Student: The target is an unannotated protein from a freshwater metagenome, possibly just one domain of it. The site covers its N-terminal strand and the helices that follow, and the binder is an 88-residue minibinder.

Target: MATVRLRRGAQEDVAKADGSQLSAIANGLKKLQVSPDLRGEALGDNLAGYRKLVLGCRKLRIVYKYDPLEDLVIVIAIGRRRDEEVYKLALSRISDDSADSLGDI

Starting binder: MSKNLKKALEIYEKLKELAEKRGGASIRMFLRRDGDRVTAIIEVRLDDEENSDEFMLVLALKAAGSKAITITADGIIIEFDVEEEEEQ

A model of the two together, with the target as the first chain:
Amino acid sequence: MATVRLRRGAQEDVAKADGSQLSAIANGLKKLQVSPDLRGEALGDNLAGYRKLVLGCRKLRIVYKYDPLEDLVIVIAIGRRRDEEVYKLALSRISDDSADSLGDI
Amino acid sequence: MSKNLKKALEIYEKLKELAEKRGGASIRMFLRRDGDRVTAIIEVRLDDEENSDEFMLVLALKAAGSKAITITADGIIIEFDVEEEEEQ
């Protein structure tokens, strides 16, 4: 099974969710442990190399990247599709810093 | 004590309290050194007898300020960067 890692931005997205949203997010994150490269849909353009998983509740999306060498899913953003919210969040987090915004010093 | 280590201890205490109240989970905390970097690790392992890993996940994910939260097959790993402890 793949491991699923949430960066700080994705952690904040989870922290803002209400109870029903949290349940949908948790189920989605568990689904990404199994065949994450076959789930969801590949994204294009500015998000090439990333995928999205549509959650059943409130039309939430998880934007993630799968590293098959490490068998690792990296979650970038969790949010609504409305007004392209989740994709704008993902783009800002990718363009603002490296894959790990927490520098190790 | 560093700010991140203090946060890690607070989260560790909350998770220990939840595990004692609910049962079916074991919580470990330890430090890992990799060269000059020190990471505080909280390991949450869920027993097969307990199936509410969603609840533990929700509580762990509401822990702000961690470097990373990793979901594994049998639980959750929470990581915090600890600044250098060069106390002479």
């Amino acid at each position: 099974m793949a491991t699923v890692r949430l960066r700080r931005g994705a952690q904040e997205d989870v922290a803002k969710a209400d109870g029903s949203q949290l349940s949908a997010i948790a189920n989605g994150l568990k689904k990404l442990q199994v065949s994450p490269d076959l789930r969801g849909e590949a994204l294009g353009d500015n998000l090439a190399g990333y995928r999205k998983l549509v959650l059943g509740c409130r039309k939430l999306r998880i934007v993630y990247k799968y590293d098959p060498l490490e068998d690792l899913v990296i979650v970038i953003a969790i949010g609504r599709r409305r007004d392209e919210e989740v994709y704008k969040l993902a783009l800002s987090r990718i363009s603002d810093d490296s894959a790990d915004s927490l520098g190790d010093i | 004590m560093s700010k991140n280590l203090k946060k890690a201890l607070e989260i560790y205490e909350k998770l220990k309290e939840l595990a004692e109240k609910r049962g079916g989970a074991s919580i470990r905390m330890f430090l890992r050194r990799d060269g000059d970097r020190v990471t505080a690790i909280i390991e949450v392992r869920l027993d097969d007898e307990e199936n509410s890993d969603e609840f533990m996940l929700v509580l762990a994910l509401k822990a702000a300020g961690s470097k990373a939260i990793t979901i594994t097959a049998d639980g959750i790993i929470i990581e915090f960067d600890v600044e250098e402890e060069e106390e002479q």

How do they meet?

Tutor: All structures and binding outcomes here are computational predictions, not measurements. The binder's third strand pairs with target V4 and L6, while its second helix lies against target V14, A26 and K30. Each design is compared with the parent sequence, the best so far, and replaces it only if predicted to be better.

Student: What does R37Y/S66W/A68F do?

Tutor: It is expected to reduce affinity sharply. In the parent sequence, binder loop residue S66 hydrogen-bonds to target Q11 and strand residue A68 rests against target R5, while R37 lies outside the interface. The new rings may crowd the site, but the design has no reliable placement to confirm that.

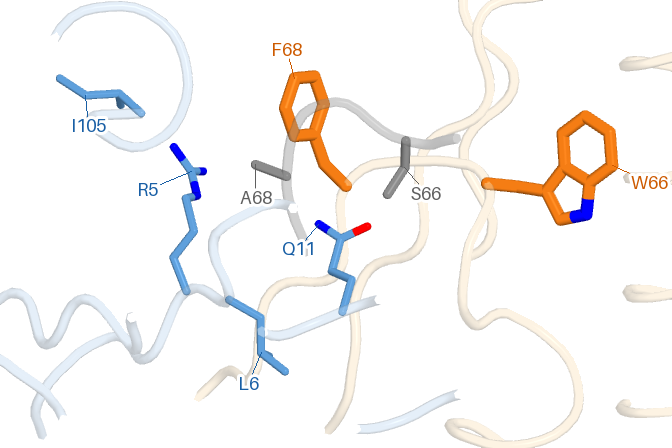
Binder edits S66W and A68F near target R5, L6 and Q11, with old side chains gray, new ones orange and target residues blue. Only one of the repeated predictions is pictured each time, with dashes for its possible hydrogen bonds; only those that persist from model to model count as bonds in the text.

Student: And I42F/K62F/D81E?

Tutor: Predicted affinity is about unchanged. These positions make little or no contact before or after. The binder repositions, trading its D53 salt bridge and L57 contact for F55 against target A26 and K30, and M56 against target L22. The parent sequence stays.

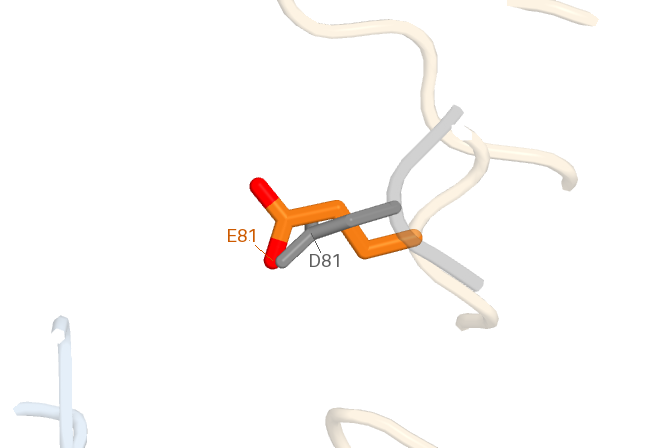
D81E with the old binder overlaid on the new pose and no target residue near enough to draw.

Student: How about D36N/E54A/I71K?

Tutor: That is a far poorer predicted binder, with no dependable pose. Binder D36 and E54 have no lasting contacts in the parent sequence, but I71 pairs its backbone with target V4 and nestles against target L29. Burying a lysine's charge there is the likeliest problem.

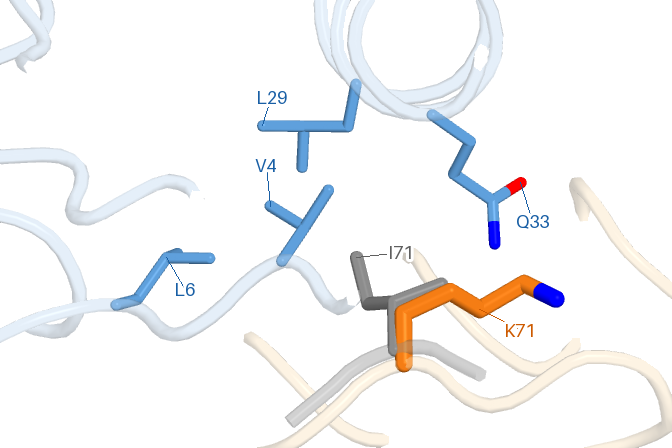
I71K beside target V4, L6, L29 and Q33.

Student: What about K7L/G65P?

Tutor: It is computed to be neutral and is not kept. Binder position 7, in the first helix, stays clear of the target, and proline at loop position 65 only grazes target R8, as glycine does.

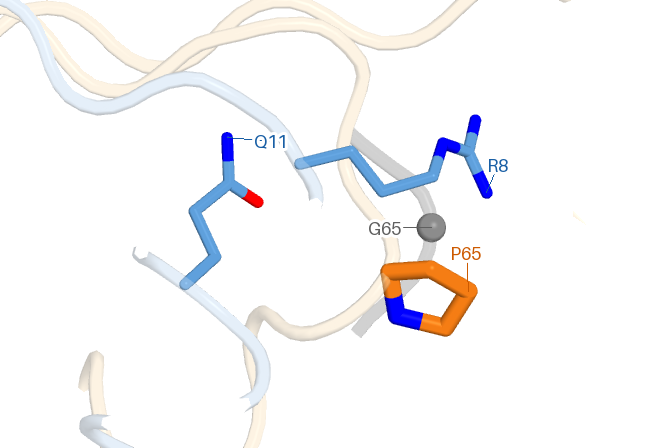
G65P near target R8 and Q11.

Student: And S66Y/A68Q?

Tutor: The pair is computed to be unfavorable. It replaces the binder side chains meeting target Q11 and R5, and no trustworthy pose emerges. Both designs with an aromatic at 66 fare poorly, hinting that this loop has little room.

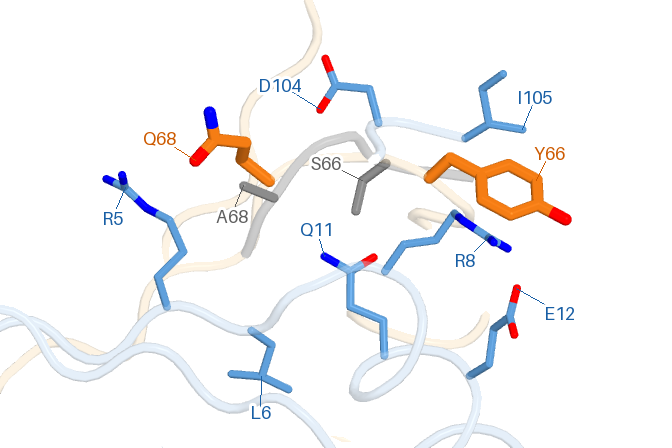
S66Y and A68Q among target R5, L6, R8 and Q11.

Student: What happens with S66A/T70D?

Tutor: It is expected to enhance affinity, and becomes the parent sequence. Binder A66 exchanges serine's hydrogen bond to target Q11 for backbone bonds to target R8 and Q11. On the strand, D70 lies against target T3 and R5, replacing threonine's hydrogen bond to R5 with a salt bridge, while binder E79 loses its own bridge to R5. A carboxylate suits that arginine, though either edit could supply the gain.

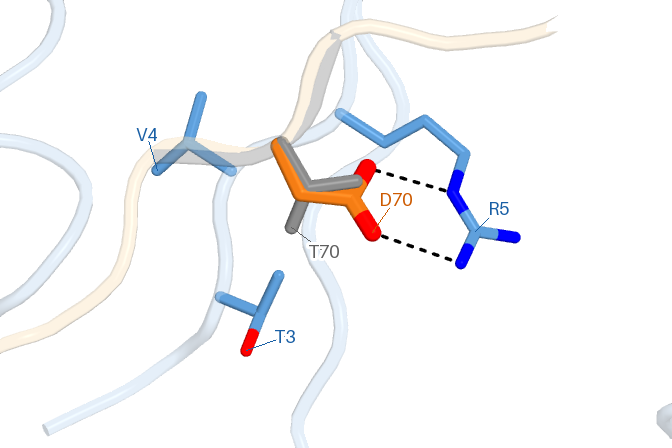
T70D beside target T3, V4 and R5.

Student: And T39S/G65K?

Tutor: This is a better predicted binder, so both edits carry forward. Binder position 39, in the second strand, stays out of contact. Where G65 only brushes the target, K65 makes a backbone hydrogen bond to target R8. The benefit may therefore lie in loop geometry more than charge.

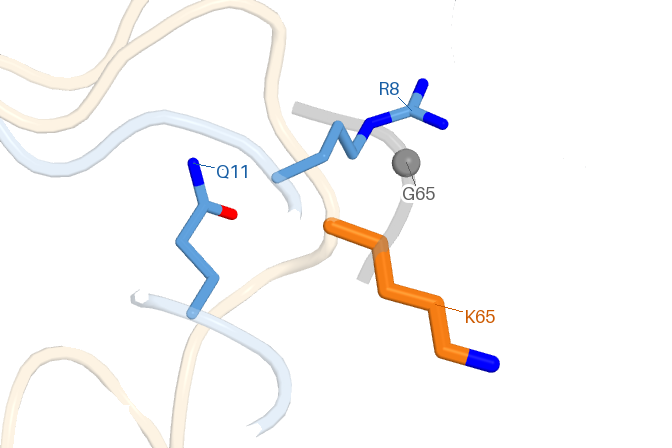
G65K near target R8 and Q11.

Student: What of F55V/K65Q/D70L?

Tutor: It is expected to reduce affinity. Binder L70 still touches target T3 and R5 but cannot form a salt bridge. Q65 and A66 lose their backbone bonds, and V55 gives up a faint contact with target A26. New packing by binder L57 and L61 apparently cannot compensate.

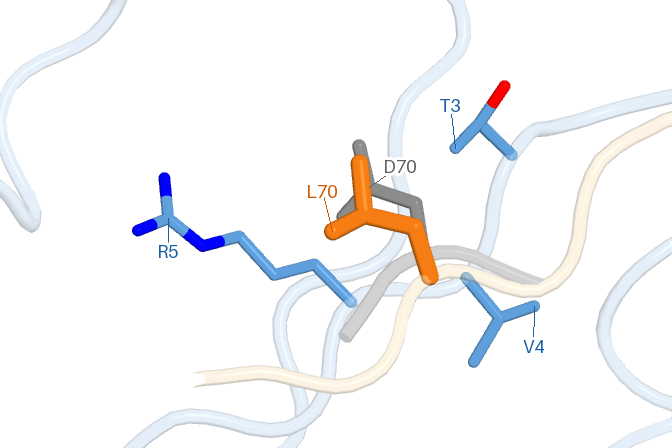
D70L beside target T3, V4 and R5.

Student: How does D53L/A68F fare?

Tutor: Predicted affinity holds about level, so the parent sequence stands. Binder L53 forfeits the helix's salt bridge to target K30, while F68 spreads across target R5 and R7. The effects might cancel, or both be small.

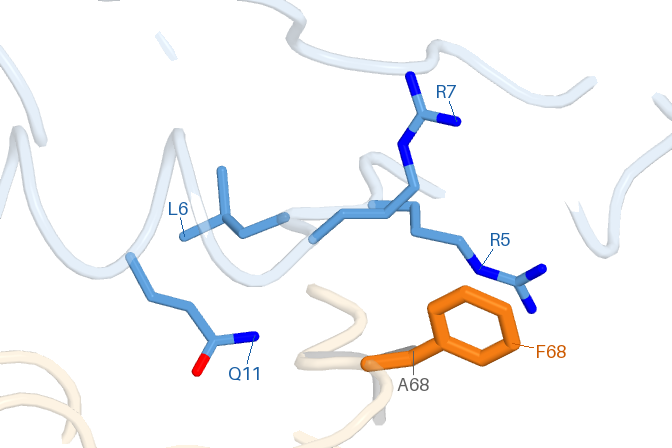
A68F near target R5, L6, R7 and Q11.

Student: And K65T/I69E/T72R?

Tutor: That is computed to be strongly unfavorable, and the binder cannot be placed with confidence. In the parent sequence, binder K65 and T72 make backbone bonds to target R8 and Q33, while I69 pairs with target L6 and leans on target Q11. A charge at 69 may disrupt the strand pairing, though all three edits are suspects.

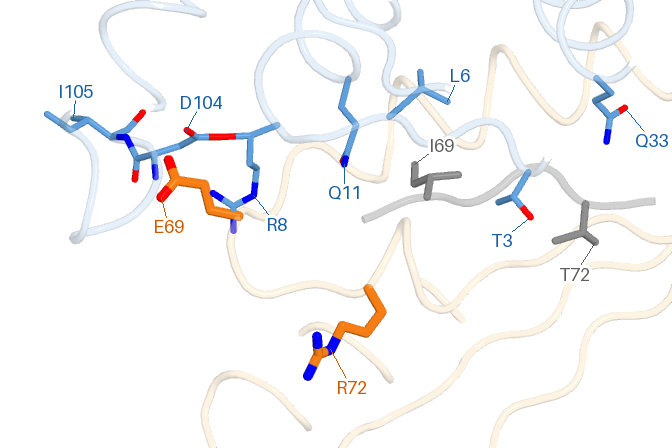
I69E and T72R overlaid on the earlier pose, near target T3, L6, Q11 and Q33.

Student: What about S52D/L59V/A63D?

Tutor: These edits are expected to enhance affinity and join the parent sequence. All sit in the binder's second helix, yet none of the new residues holds a contact. Position 59 gives up target L22, which binder K62 now meets, and binder K7 approaches the like-charged target R8. Added acids might complement this basic site from a distance, but the contacts don't explain the gain.

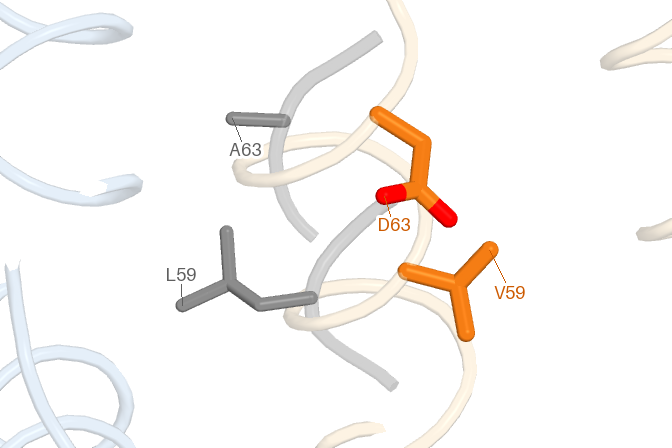
L59V and A63D with the old binder overlaid on the new pose and no target residue near enough to draw.

Student: And N51D/L57E?

Tutor: It is a much poorer predicted binder, despite a new salt bridge from binder D51 to target K30. Binder L57 covers target A26 in the parent sequence, whereas E57 meets target L22 in an altered pose, and binder E54 loses its hydrogen bond to target S23. A carboxylate probably suits this nonpolar patch badly.

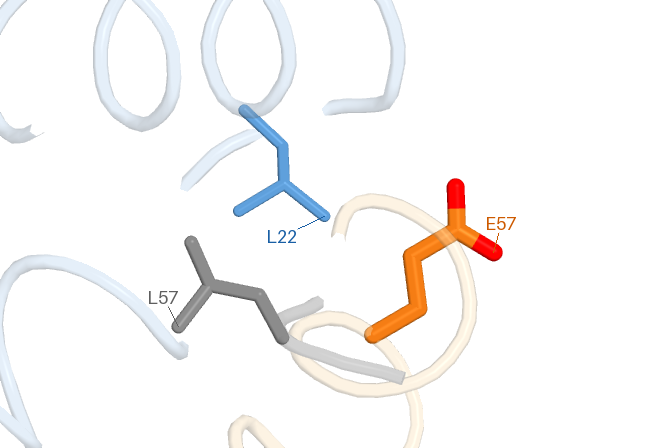
L57E near target L22, with the old binder overlaid on the new pose.

Student: What does K62R/K65R do?

Tutor: It is computed to be neutral and is left behind. Binder R62 retains target L22 but drops the hydrogen bond to target A15's backbone. R65 keeps the backbone bond to target R8 but loses that to target Q11. Either long, basic side chain seems adequate.

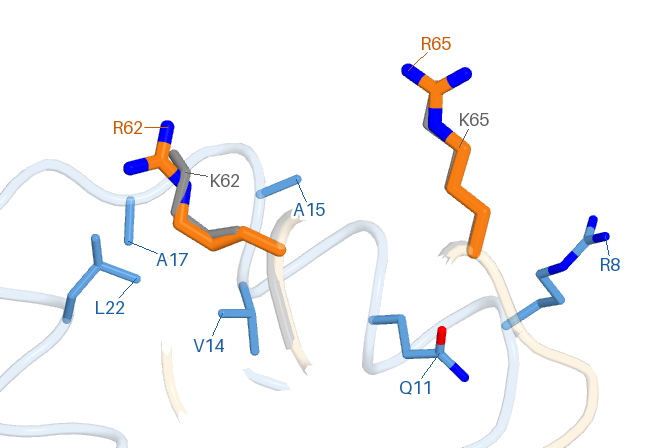
K62R and K65R near target R8, Q11, A15 and L22.

Student: And D48P/A68F?

Tutor: Expected affinity hardly moves, and the parent sequence remains. Binder loop position 48 stays off the target, and F68 again reaches target R5 and R7. The ring looks tolerated, which points toward its companions in R37Y/S66W/A68F as the trouble there.

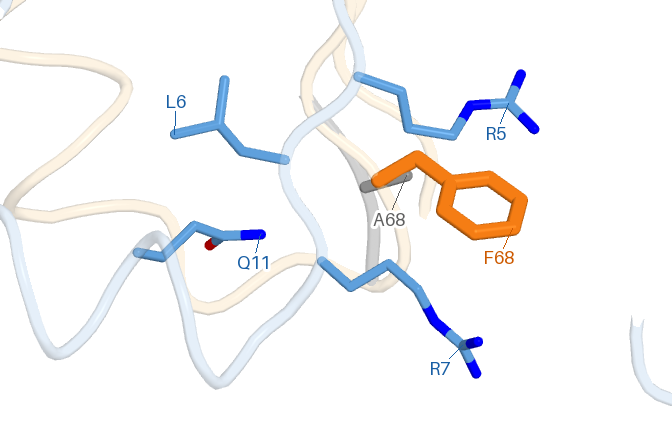
A68F beside target R5, L6, R7 and Q11.

Student: How about L57F/K67F/A68Q?

Tutor: That is a poorer predicted binder. Binder F57 loses leucine's contact with target A26, and E54 lets go of target S23. On the strand, F67 merely skims the target, like the lysine, and Q68 keeps target R5. A disturbed helix fit seems the likelier cause.

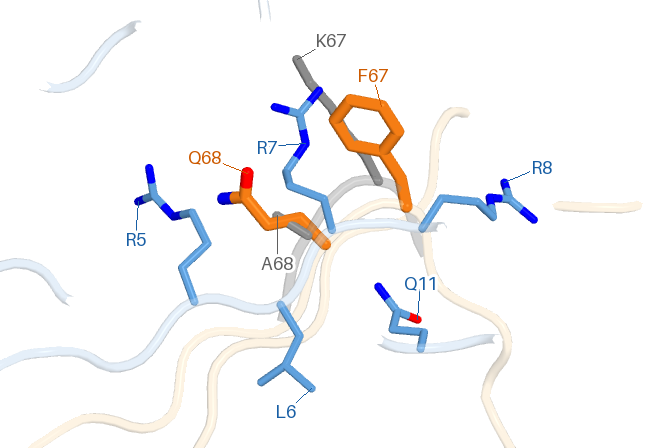
K67F and A68Q near target R5, R7, R8 and Q11.

Student: And K62R/D70E?

Tutor: A large drop in affinity is expected. Binder E70 keeps the salt bridge to target R5, and R62 moves its hydrogen bond from target A15 to A17. Binder A68 loses target R5, and E54 loses target A26. Since K62R is tolerated alongside K65R, glutamate's extra length may be at fault, though it is never tried alone.

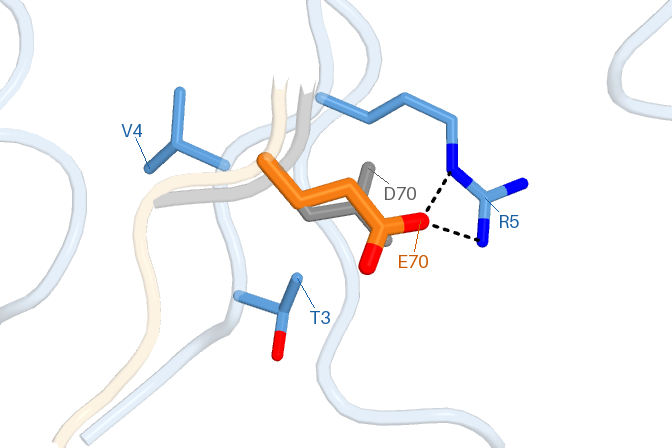
D70E beside target T3, V4 and R5.

Student: What about L61A/D70T?

Tutor: It is computed to be highly unfavorable. Binder A61 is too short to reach target L6 and V14 as leucine does, and T70 reverts from a salt bridge to a hydrogen bond with target R5. Binder E54 and L57 also leave target A26. Both edits plausibly contribute.

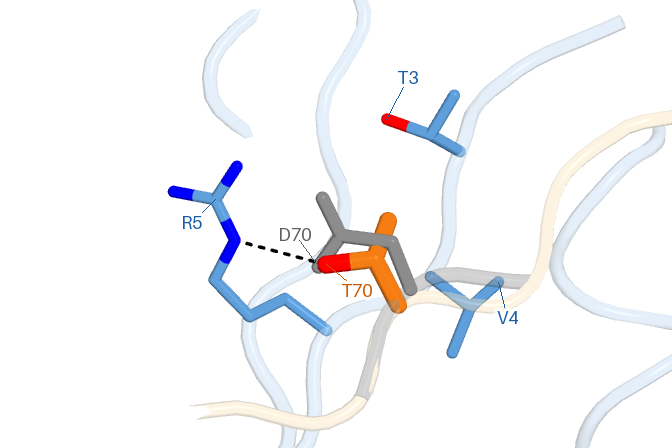
D70T beside target T3, V4 and R5.

Student: And L61E/K65N/A68E?

Tutor: This is a far poorer predicted binder, although binder E68 gains a salt bridge to target R5. E61 abandons target L6 and V14, N65 loses its backbone bonds to target R8 and Q11, and the binder settles differently. The new charge pair seemingly cannot replace those anchors.

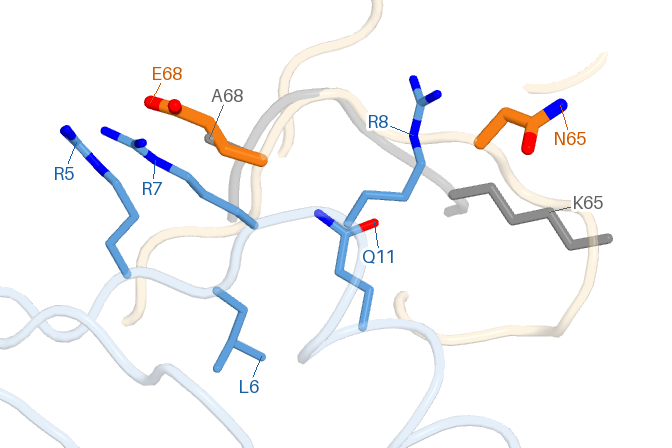
K65N and A68E near target R5, R7, R8 and Q11.

Student: What does K67R/A68I/I69Q do?

Tutor: It is expected to reduce affinity greatly, and the pose becomes uncertain. In the parent sequence, binder K67 only brushes the target, A68 meets target R5, and I69 pairs with target L6. Both polar replacements at 69 accompany large predicted losses, suggesting that it needs a hydrophobic side chain.

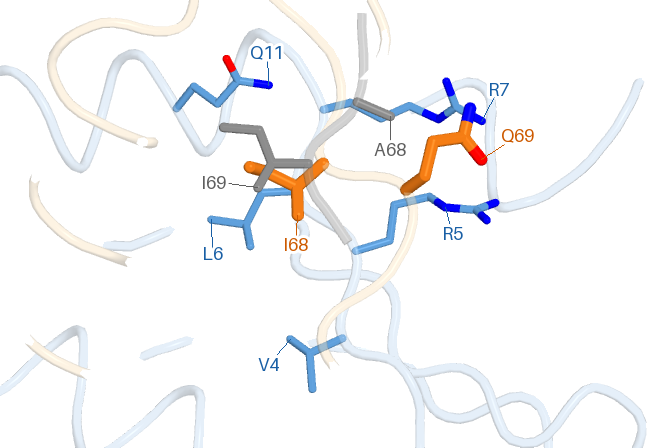
A68I and I69Q overlaid on the earlier pose, near target R5, L6, R7 and Q11.

Student: Which design is best overall?

Tutor: The one carrying T39S/S52D/L59V/A63D/G65K/S66A/T70D. It is a far better predicted binder than the start, with a confidently modelled interface.

Final binder: MSKNLKKALEIYEKLKELAEKRGGASIRMFLRRDGDRVSAIIEVRLDDEENDDEFMLVVALKDAKAKAIDITADGIIIEFDVEEEEEQ

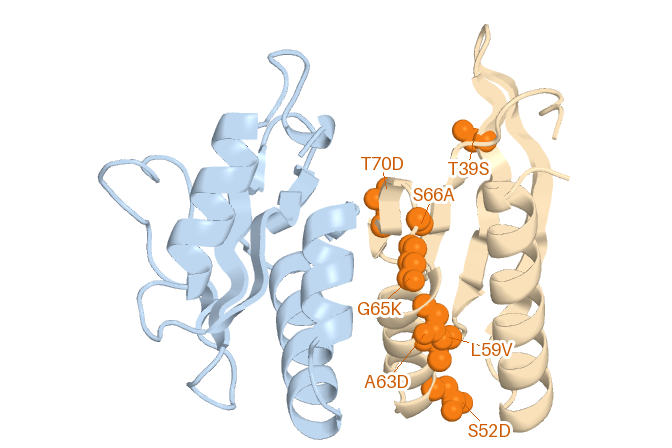
The final complex, with the target pale blue, the binder pale orange and side chains that differ from the start as orange spheres.

Student: So what does this target want?

Tutor: The edits all come in groups, so each preference is an inference. The predictions favor a binder strand paired with target V4 and L6, carrying hydrophobic I69 and I71, with the short acid D70 facing target R5. In the preceding loop, they favor a small residue at 66 and lysine or arginine at 65, making backbone bonds around target R8 and Q11.

On the binder's helix, they favor L61 against target L6 and V14, L57 over target A26, V58 and K62 against target L22, and E54 bonding to target S23. Binder position 68 accepts alanine or phenylalanine.

They disfavor aromatics at binder position 66, polar or charged residues at 69 and 71, acids at 57 and 61, shrinking L61, and replacing D70, even with glutamate. An extra salt bridge does not appear to repay lost hydrophobic packing.